# Substitutions in a minibinder against a GspE N-terminal domain-containing protein

The target is the type II secretion system protein GspE N-terminal domain-containing protein from a Verrucomicrobiota bacterium.

Target sequence: MLPDNLTLGRLCVPFDLISRTIMVACCNPFDAAGRAAVQQSLDYTVSWYLARPAAIERTLHDVYRLEVRG

Starting binder: GRPLAKVLNTPDDIVIIAADVSSPEEVVDILREFFEREGLSFSYELEEESEDEDAYIYRYHVDVDGEEHSLTVILLKN

A model of the two together, with the target as the first chain:
């Protein structure tokens, strides 16, 4: 779905897909460069949501089998 | 964990819209949690507070490690 450096390095995670919109959780809403990089990597409209860092880490681990090193 | 609020990027500031949140501090606490774990300074000041039929509106001046941002938090009624 998204490269590891975007999910782990920016701390964001896709958590839903409805029609052609992918819903991505993040915890730094001021990271415009990070959002642009995610949008560039996807052929979907991205809708952004705020979530706690721990919730994003849990989803990355449980759904995508990734460990966050932060 | 479920996402707390929707994020909109506007030309002027970042807007956070939340439906099931009773205070703007819940939103700001998420930002503080993230920046503290990154070792960055984080401070904020409420500049304006207003209300219309559909929402409570809070405007913040935010400083992250010397970078200034405008943040608007909108808490939807009902």
């Amino acid at each position: 779905m998204l490269p590891d450096n975007l999910t782990l390095g920016r701390l964001c995670v896709p958590f839903d897909l409805i029609s052609r919109t992918i819903m991505v959780a993040c915890c730094n809403p001021f990271d415009a460069a990070g959002r642009a990089a995610v949008q560039q990597s996807l052929d979907y409209t991205v809708s952004w949501y705020l979530a706690r860092p721990a919730a994003i880490e849990r989803t990355l681990h449980d759904v995508y089998r990734l460990e966050v090193r932060g | 964990g479920r996402p707390l609020a929707k994020v909109l990027n506007t030309p002027d500031d970042i807007v956070i819209i939340a439906a099931d949140v009773s205070s703007p501090e819940e939103v700001v606490d998420i930002l503080r949690e993230f920046f503290e774990r990154e070792g960055l300074s984080f401070s904020y000041e409420l500049e304006e507070e207003s209300e219309d039929e559909d929402a409570y509106i809070y405007r913040y001046h935010v400083d992250v490690d010397g970078e200034e941002h405008s943040l608007t938090v909108i808490l939807l009624k009902n």

All structures and binding effects described here are computed, not measured.

## Step 1: Pro3→Val + Val7→Ile

The predicted affinity with this pair roughly equals that of the parent, the best design so far and at present the starting binder. Binder Pro3 rests on target Phe15 and Tyr49, whereas valine only grazes target Leu50 and Ala51. Binder Ile7 keeps valine's contacts and also reaches target Pro29, while binder Leu4 loses its backbone hydrogen bond to target Leu50. Gains and losses may cancel, and the parent stays.

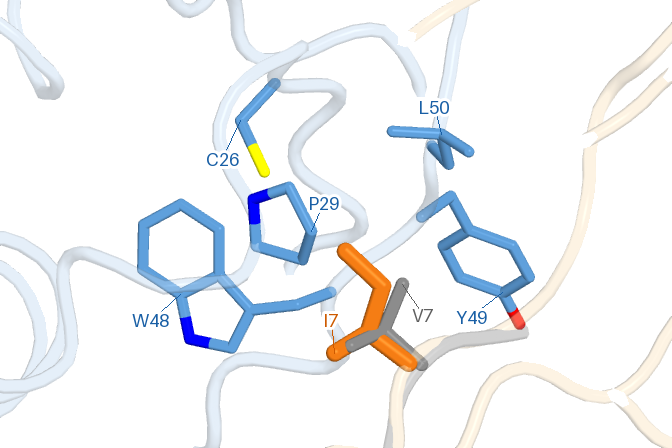
Val7→Ile, with the old side chain gray, the new one orange, and target Pro29, Trp48, Tyr49 and Leu50 blue. Each close-up shows one of several predicted models, with close polar atoms joined by dashes; some don't hold up in repeat predictions, and the text doesn't count them.

## Step 2: Pro3→Thr + Ala5→Ile

Against this target, the pair has essentially no computed effect and is set aside. Binder Thr3 makes no lasting target contact. On the binder's first strand, Ile5 keeps the backbone hydrogen bond to target Leu50 and adds nonpolar contact with it, but neighboring Leu4 again loses its bond.

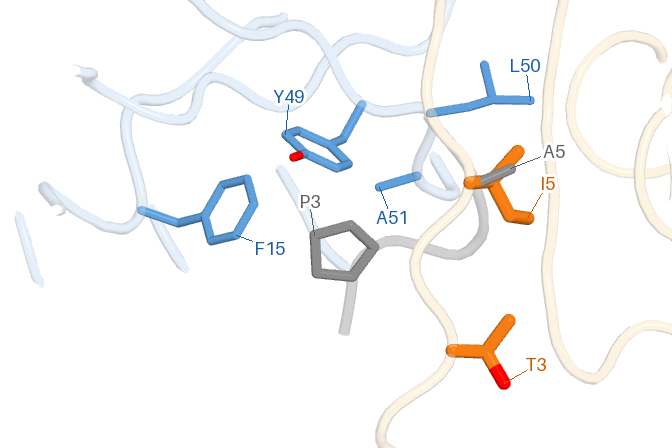
Pro3→Thr + Ala5→Ile, with target Phe15, Tyr49, Leu50 and Ala51.

## Step 3: Asn9→Asp + Phe34→Tyr

With these substitutions, the design is expected to bind better than the parent, and both are carried forward. Binder Asn9 merely touches target Arg35, whereas the negatively charged aspartate forms a salt bridge with it. On the binder's helix, Tyr34 meets the same target residues as phenylalanine: Leu11, Cys27, Asn28 and Pro53. The salt bridge is a plausible explanation, but neither substitution is tested alone.

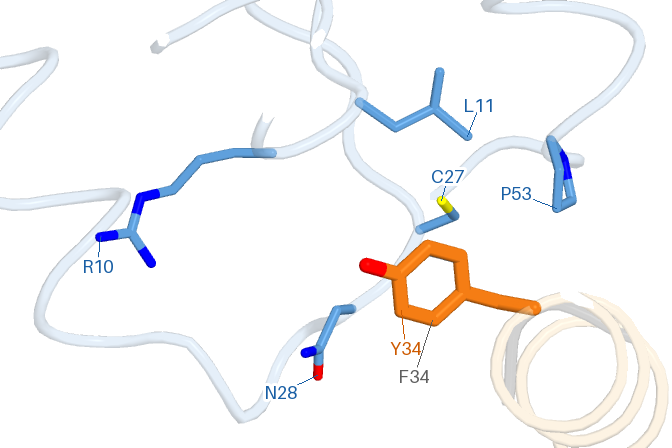
Phe34→Tyr, with target Arg10, Leu11, Cys27, Asn28 and Pro53.

## Step 4: Arg2→Pro

According to the prediction, Arg2→Pro makes the binder better at holding the target, so it joins the parent. Neither residue at this loop position touches the target steadily, and contacts do not explain the gain. Proline may help by stiffening the backbone ahead of the first strand.

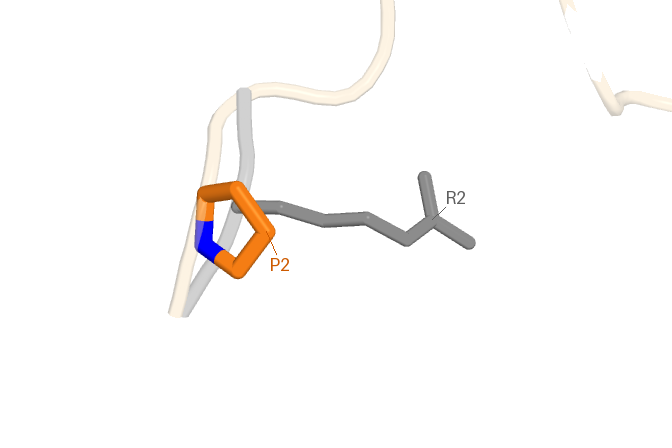
Arg2→Pro, with no target residue close enough to draw.

## Step 5: Ile30→Met + Val64→Arg

This pair is predicted to be unfavorable for binding and is dropped. Binder Met30 keeps isoleucine's contacts with target Leu50 and Arg52 but loses Ala51, and binder Glu33 loses target Pro53. Binder Arg64 still meets target Phe30, but brings a charge into a largely nonpolar cluster. Either substitution could be responsible.

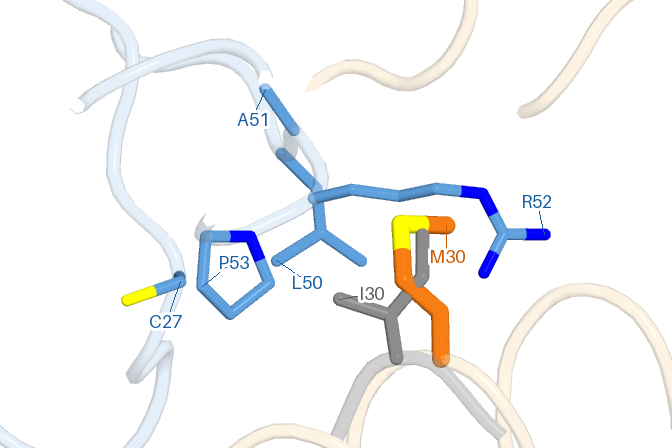
Ile30→Met, with target Leu50, Ala51, Arg52 and Pro53.

## Step 6: Ala5→Thr + Tyr34→Phe

Computed binding goes down with this pair, so the parent stands. Binder Thr5 adds a hydrogen bond to the backbone of target Leu50, while binder Leu4 loses its own. Binder Phe34 keeps tyrosine's contacts but lacks its hydroxyl. The cost could lie in that missing group or in the polar threonine.

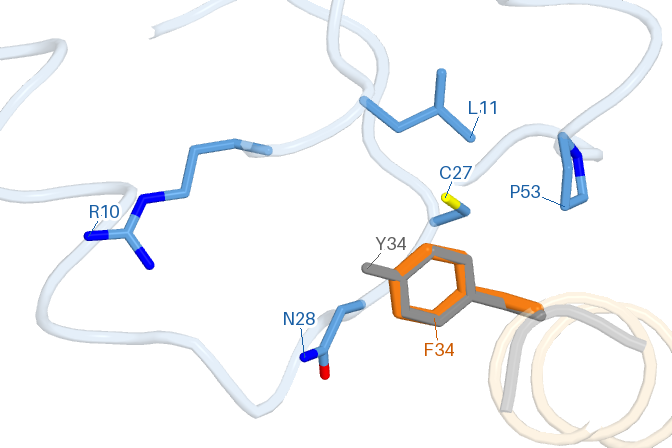
Tyr34→Phe, with target Arg10, Leu11, Cys27, Asn28 and Pro53.

## Step 7: Thr72→Ser

The modelled affinity with Thr72→Ser about equals that of the parent, which is retained. Neither side chain, on the binder's fifth strand, engages the target consistently, so the lost methyl group probably matters little.

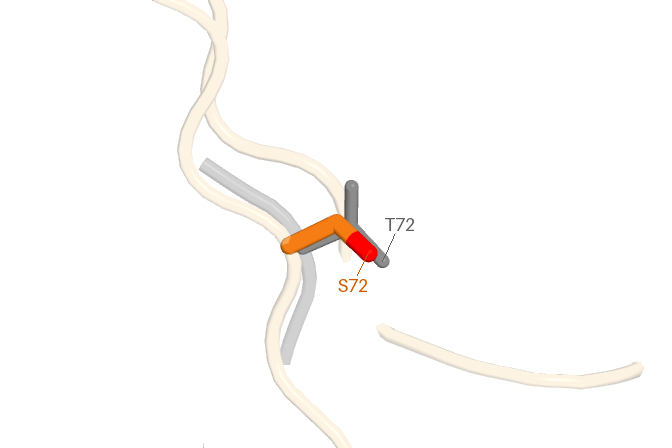
Thr72→Ser, with no target residue close enough to draw.

## Step 8: Val7→Ile + Val27→Ile

The pair has no appreciable predicted effect on binding and is not kept. Binder Ile7 lies against target Pro29, Trp48, Tyr49 and Leu50, preserving the backbone hydrogen bond to Trp48. On the binder's helix, Ile27 only brushes target Leu50, as valine does. Both sites seem to tolerate an extra carbon.

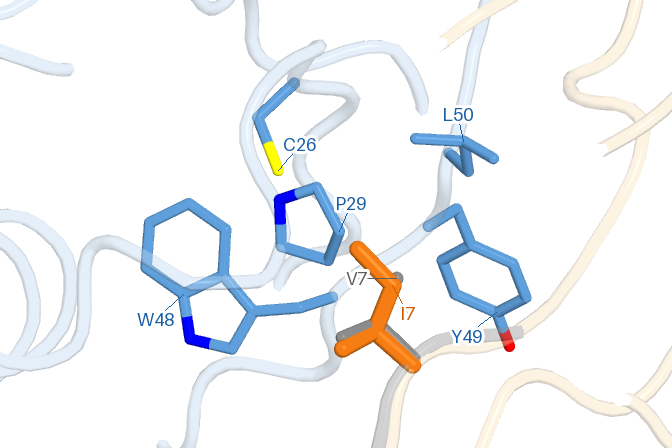
Val7→Ile, with target Pro29, Trp48, Tyr49 and Leu50.

## Step 9: Lys6→Met + Asp9→Arg

This variant is expected to be a poorer binder than the parent and is discarded. Binder Met6 lies against target Tyr49, as lysine does. Binder Arg9 replaces the salt bridge to target Arg35 with two positive charges side by side. Repulsion is a likely cause, though methionine may contribute.

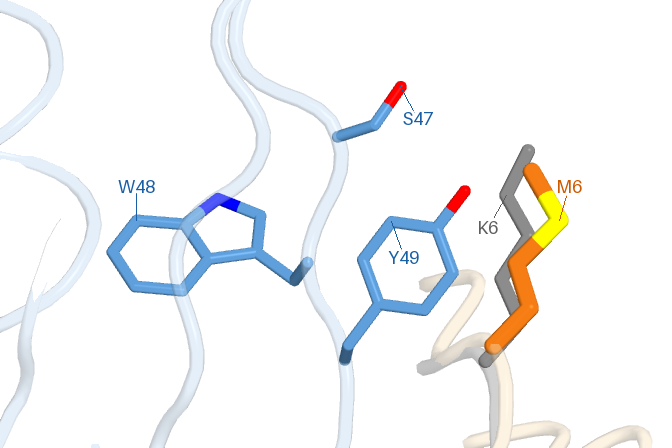
Lys6→Met, with target Ser47, Trp48 and Tyr49.

## Step 10: Ile30→Val

According to the prediction, Ile30→Val leaves the binder about as good at holding the target, and the parent stays. The shorter side chain keeps target Leu50 and Arg52 but gives up Ala51. That contact therefore looks dispensable, and its loss alone is unlikely to explain step 5.

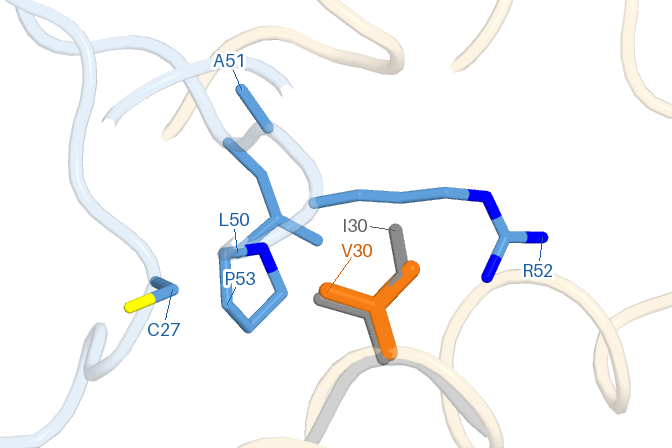
Ile30→Val, with target Leu50, Ala51, Arg52 and Pro53.

## Step 11: Glu33→Ser + Leu71→Gln

The pair is computed to be unfavorable for binding and is dropped. Binder Ser33 still touches target Pro53, and binder Gln71 still touches target Phe30. A polar amide may suit that aromatic ring less well than leucine does, but its effect cannot be separated from that of serine, a weaker helix former than glutamate.

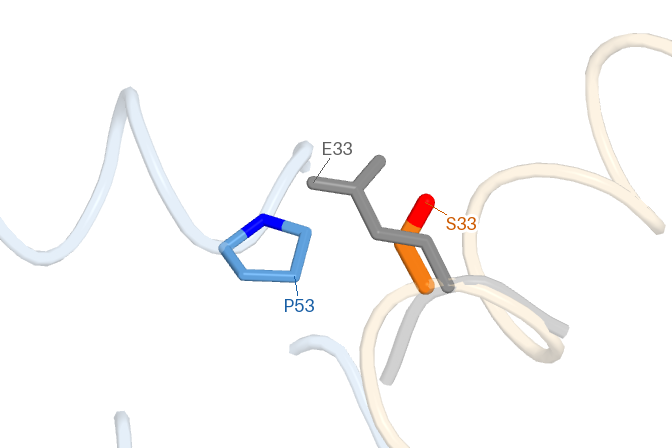
Glu33→Ser, with target Pro53.

## Step 12: Arg32→Ile

Predicted binding is flat with Arg32→Ile, so the parent is unchanged. This position on the binder's helix has no stable target contact with either side chain. Binder Arg37 gains packing against target Glu57, without evident benefit.

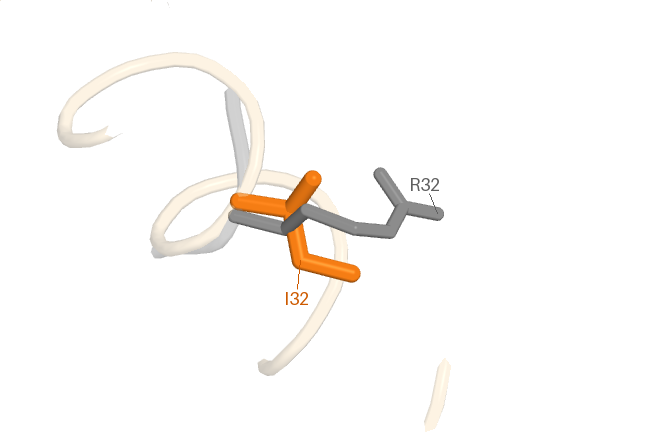
Arg32→Ile, with no target residue close enough to draw.

## Step 13: Lys6→Pro + Arg37→Glu

The predicted affinity with this pair trails that of the parent, which stays. Binder Arg37 leans on target Pro53 and forms a salt bridge with target Glu57. Glutamate loses the bridge and scarcely reaches Pro53. Binder Pro6 still meets target Tyr49, but proline fits strands poorly, which may be why nearby Pro3 loses its contacts and Leu4 its backbone hydrogen bond. Either disruption could account for the decline.

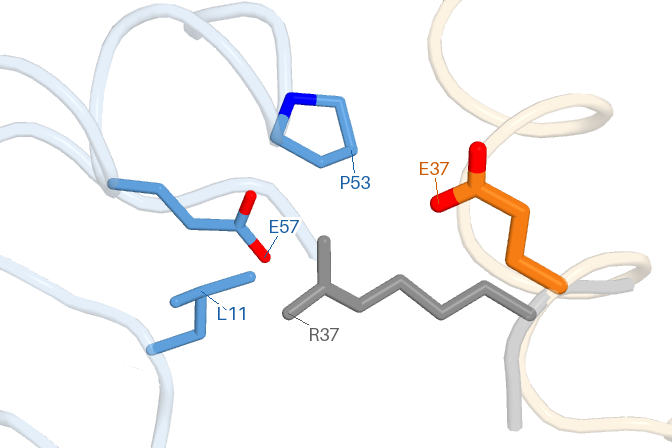
Arg37→Glu, with target Leu11, Pro53 and Glu57.

## Step 14: Lys6→Asp + Tyr34→Phe

Against this target, the pair is modelled as unfavorable and is not kept. Binder Asp6 still touches target Tyr49 and binder Phe34 keeps tyrosine's partners, so contacts offer no explanation. Both returns to phenylalanine accompany a decline, which suggests a preference for tyrosine, but every replacement of binder Lys6 does too.

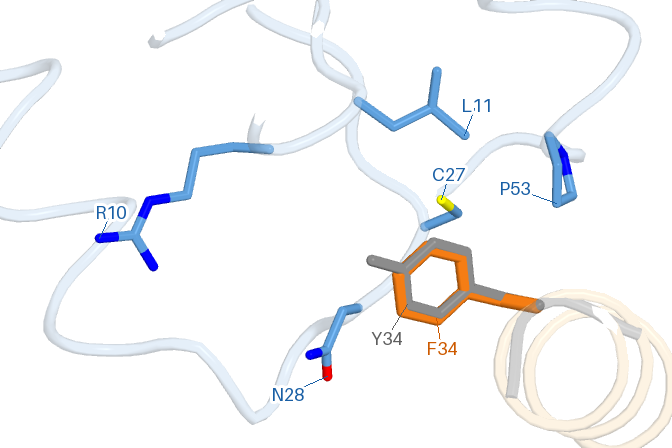
Tyr34→Phe, with target Arg10, Leu11, Cys27, Asn28 and Pro53.

## Step 15: Ala5→Leu

With Ala5→Leu, the binder is expected to be on par with the parent, which is retained. Leucine keeps the backbone hydrogen bond to target Leu50 and adds nonpolar contact there. Meanwhile, binder Pro3 leaves target Phe15 and Tyr49, and binder Leu4 loses its backbone bond. As in step 2, added bulk appears to trade one contact for another.

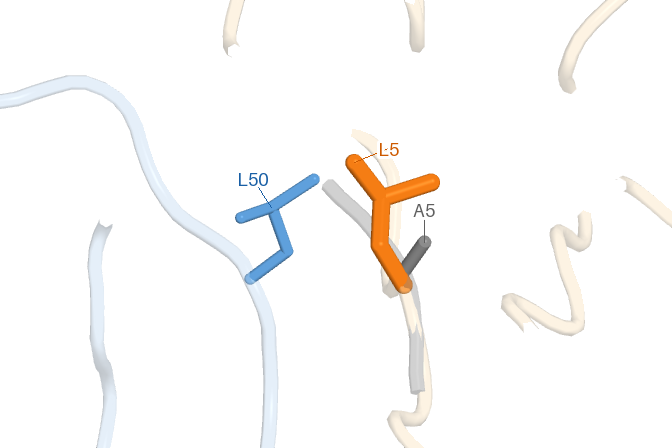
Ala5→Leu, with target Leu50.

## Step 16: Leu8→Ile + Pro11→Gly

According to the prediction, this pair makes the binder better at holding the target, and both substitutions are kept. Neither position has a persistent target contact before or after, so any explanation is indirect. Isoleucine may stabilize the binder's first strand, and glycine may relax the loop that follows.

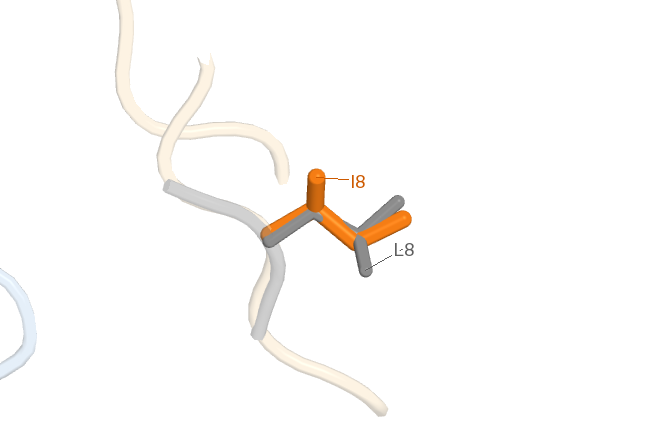
Leu8→Ile, with no target residue close enough to draw.

## Arg2→Pro + Leu8→Ile + Asn9→Asp + Pro11→Gly + Phe34→Tyr

The best design combines steps 3, 4 and 16. It is predicted to bind far better than the starting binder, and its interface is modelled with confidence.

Final binder: GPPLAKVIDTGDDIVIIAADVSSPEEVVDILREYFEREGLSFSYELEEESEDEDAYIYRYHVDVDGEEHSLTVILLKN

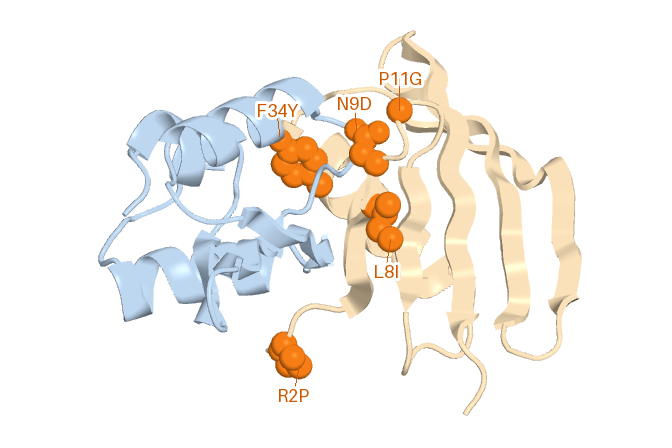
The final complex, with the target pale blue, the binder pale orange and the substituted side chains as orange spheres.

## What the target wants from a binder

The predictions favor a binder strand whose residues 4, 5 and 7 form backbone hydrogen bonds with target Leu50 and Trp48, although the bond from residue 4 can be lost without net cost. Valine or isoleucine suits position 7, and enlarging Ala5 brings no gain. Away from the contacts, they favor binder Pro2 and the combination of Ile8 with Gly11.

Target Pro29 and Phe30 sit in a mostly nonpolar cradle of binder Ile14, Ile16, Leu31, Phe35, Val62, Val64, His69 and Leu71. The binder's helix also supplies isoleucine or valine at position 30 and an aromatic ring, probably best as tyrosine, at 34. The favored design matches charges, with binder Asp9 opposite target Arg35 and binder Arg37 opposite target Glu57.

The predictions argue against reversing those charges, placing arginine at binder position 64 or glutamine at 71 beside target Phe30, and replacing binder Lys6 against target Tyr49. Each of these cautions rests on paired substitutions, so the individual costs remain inferences.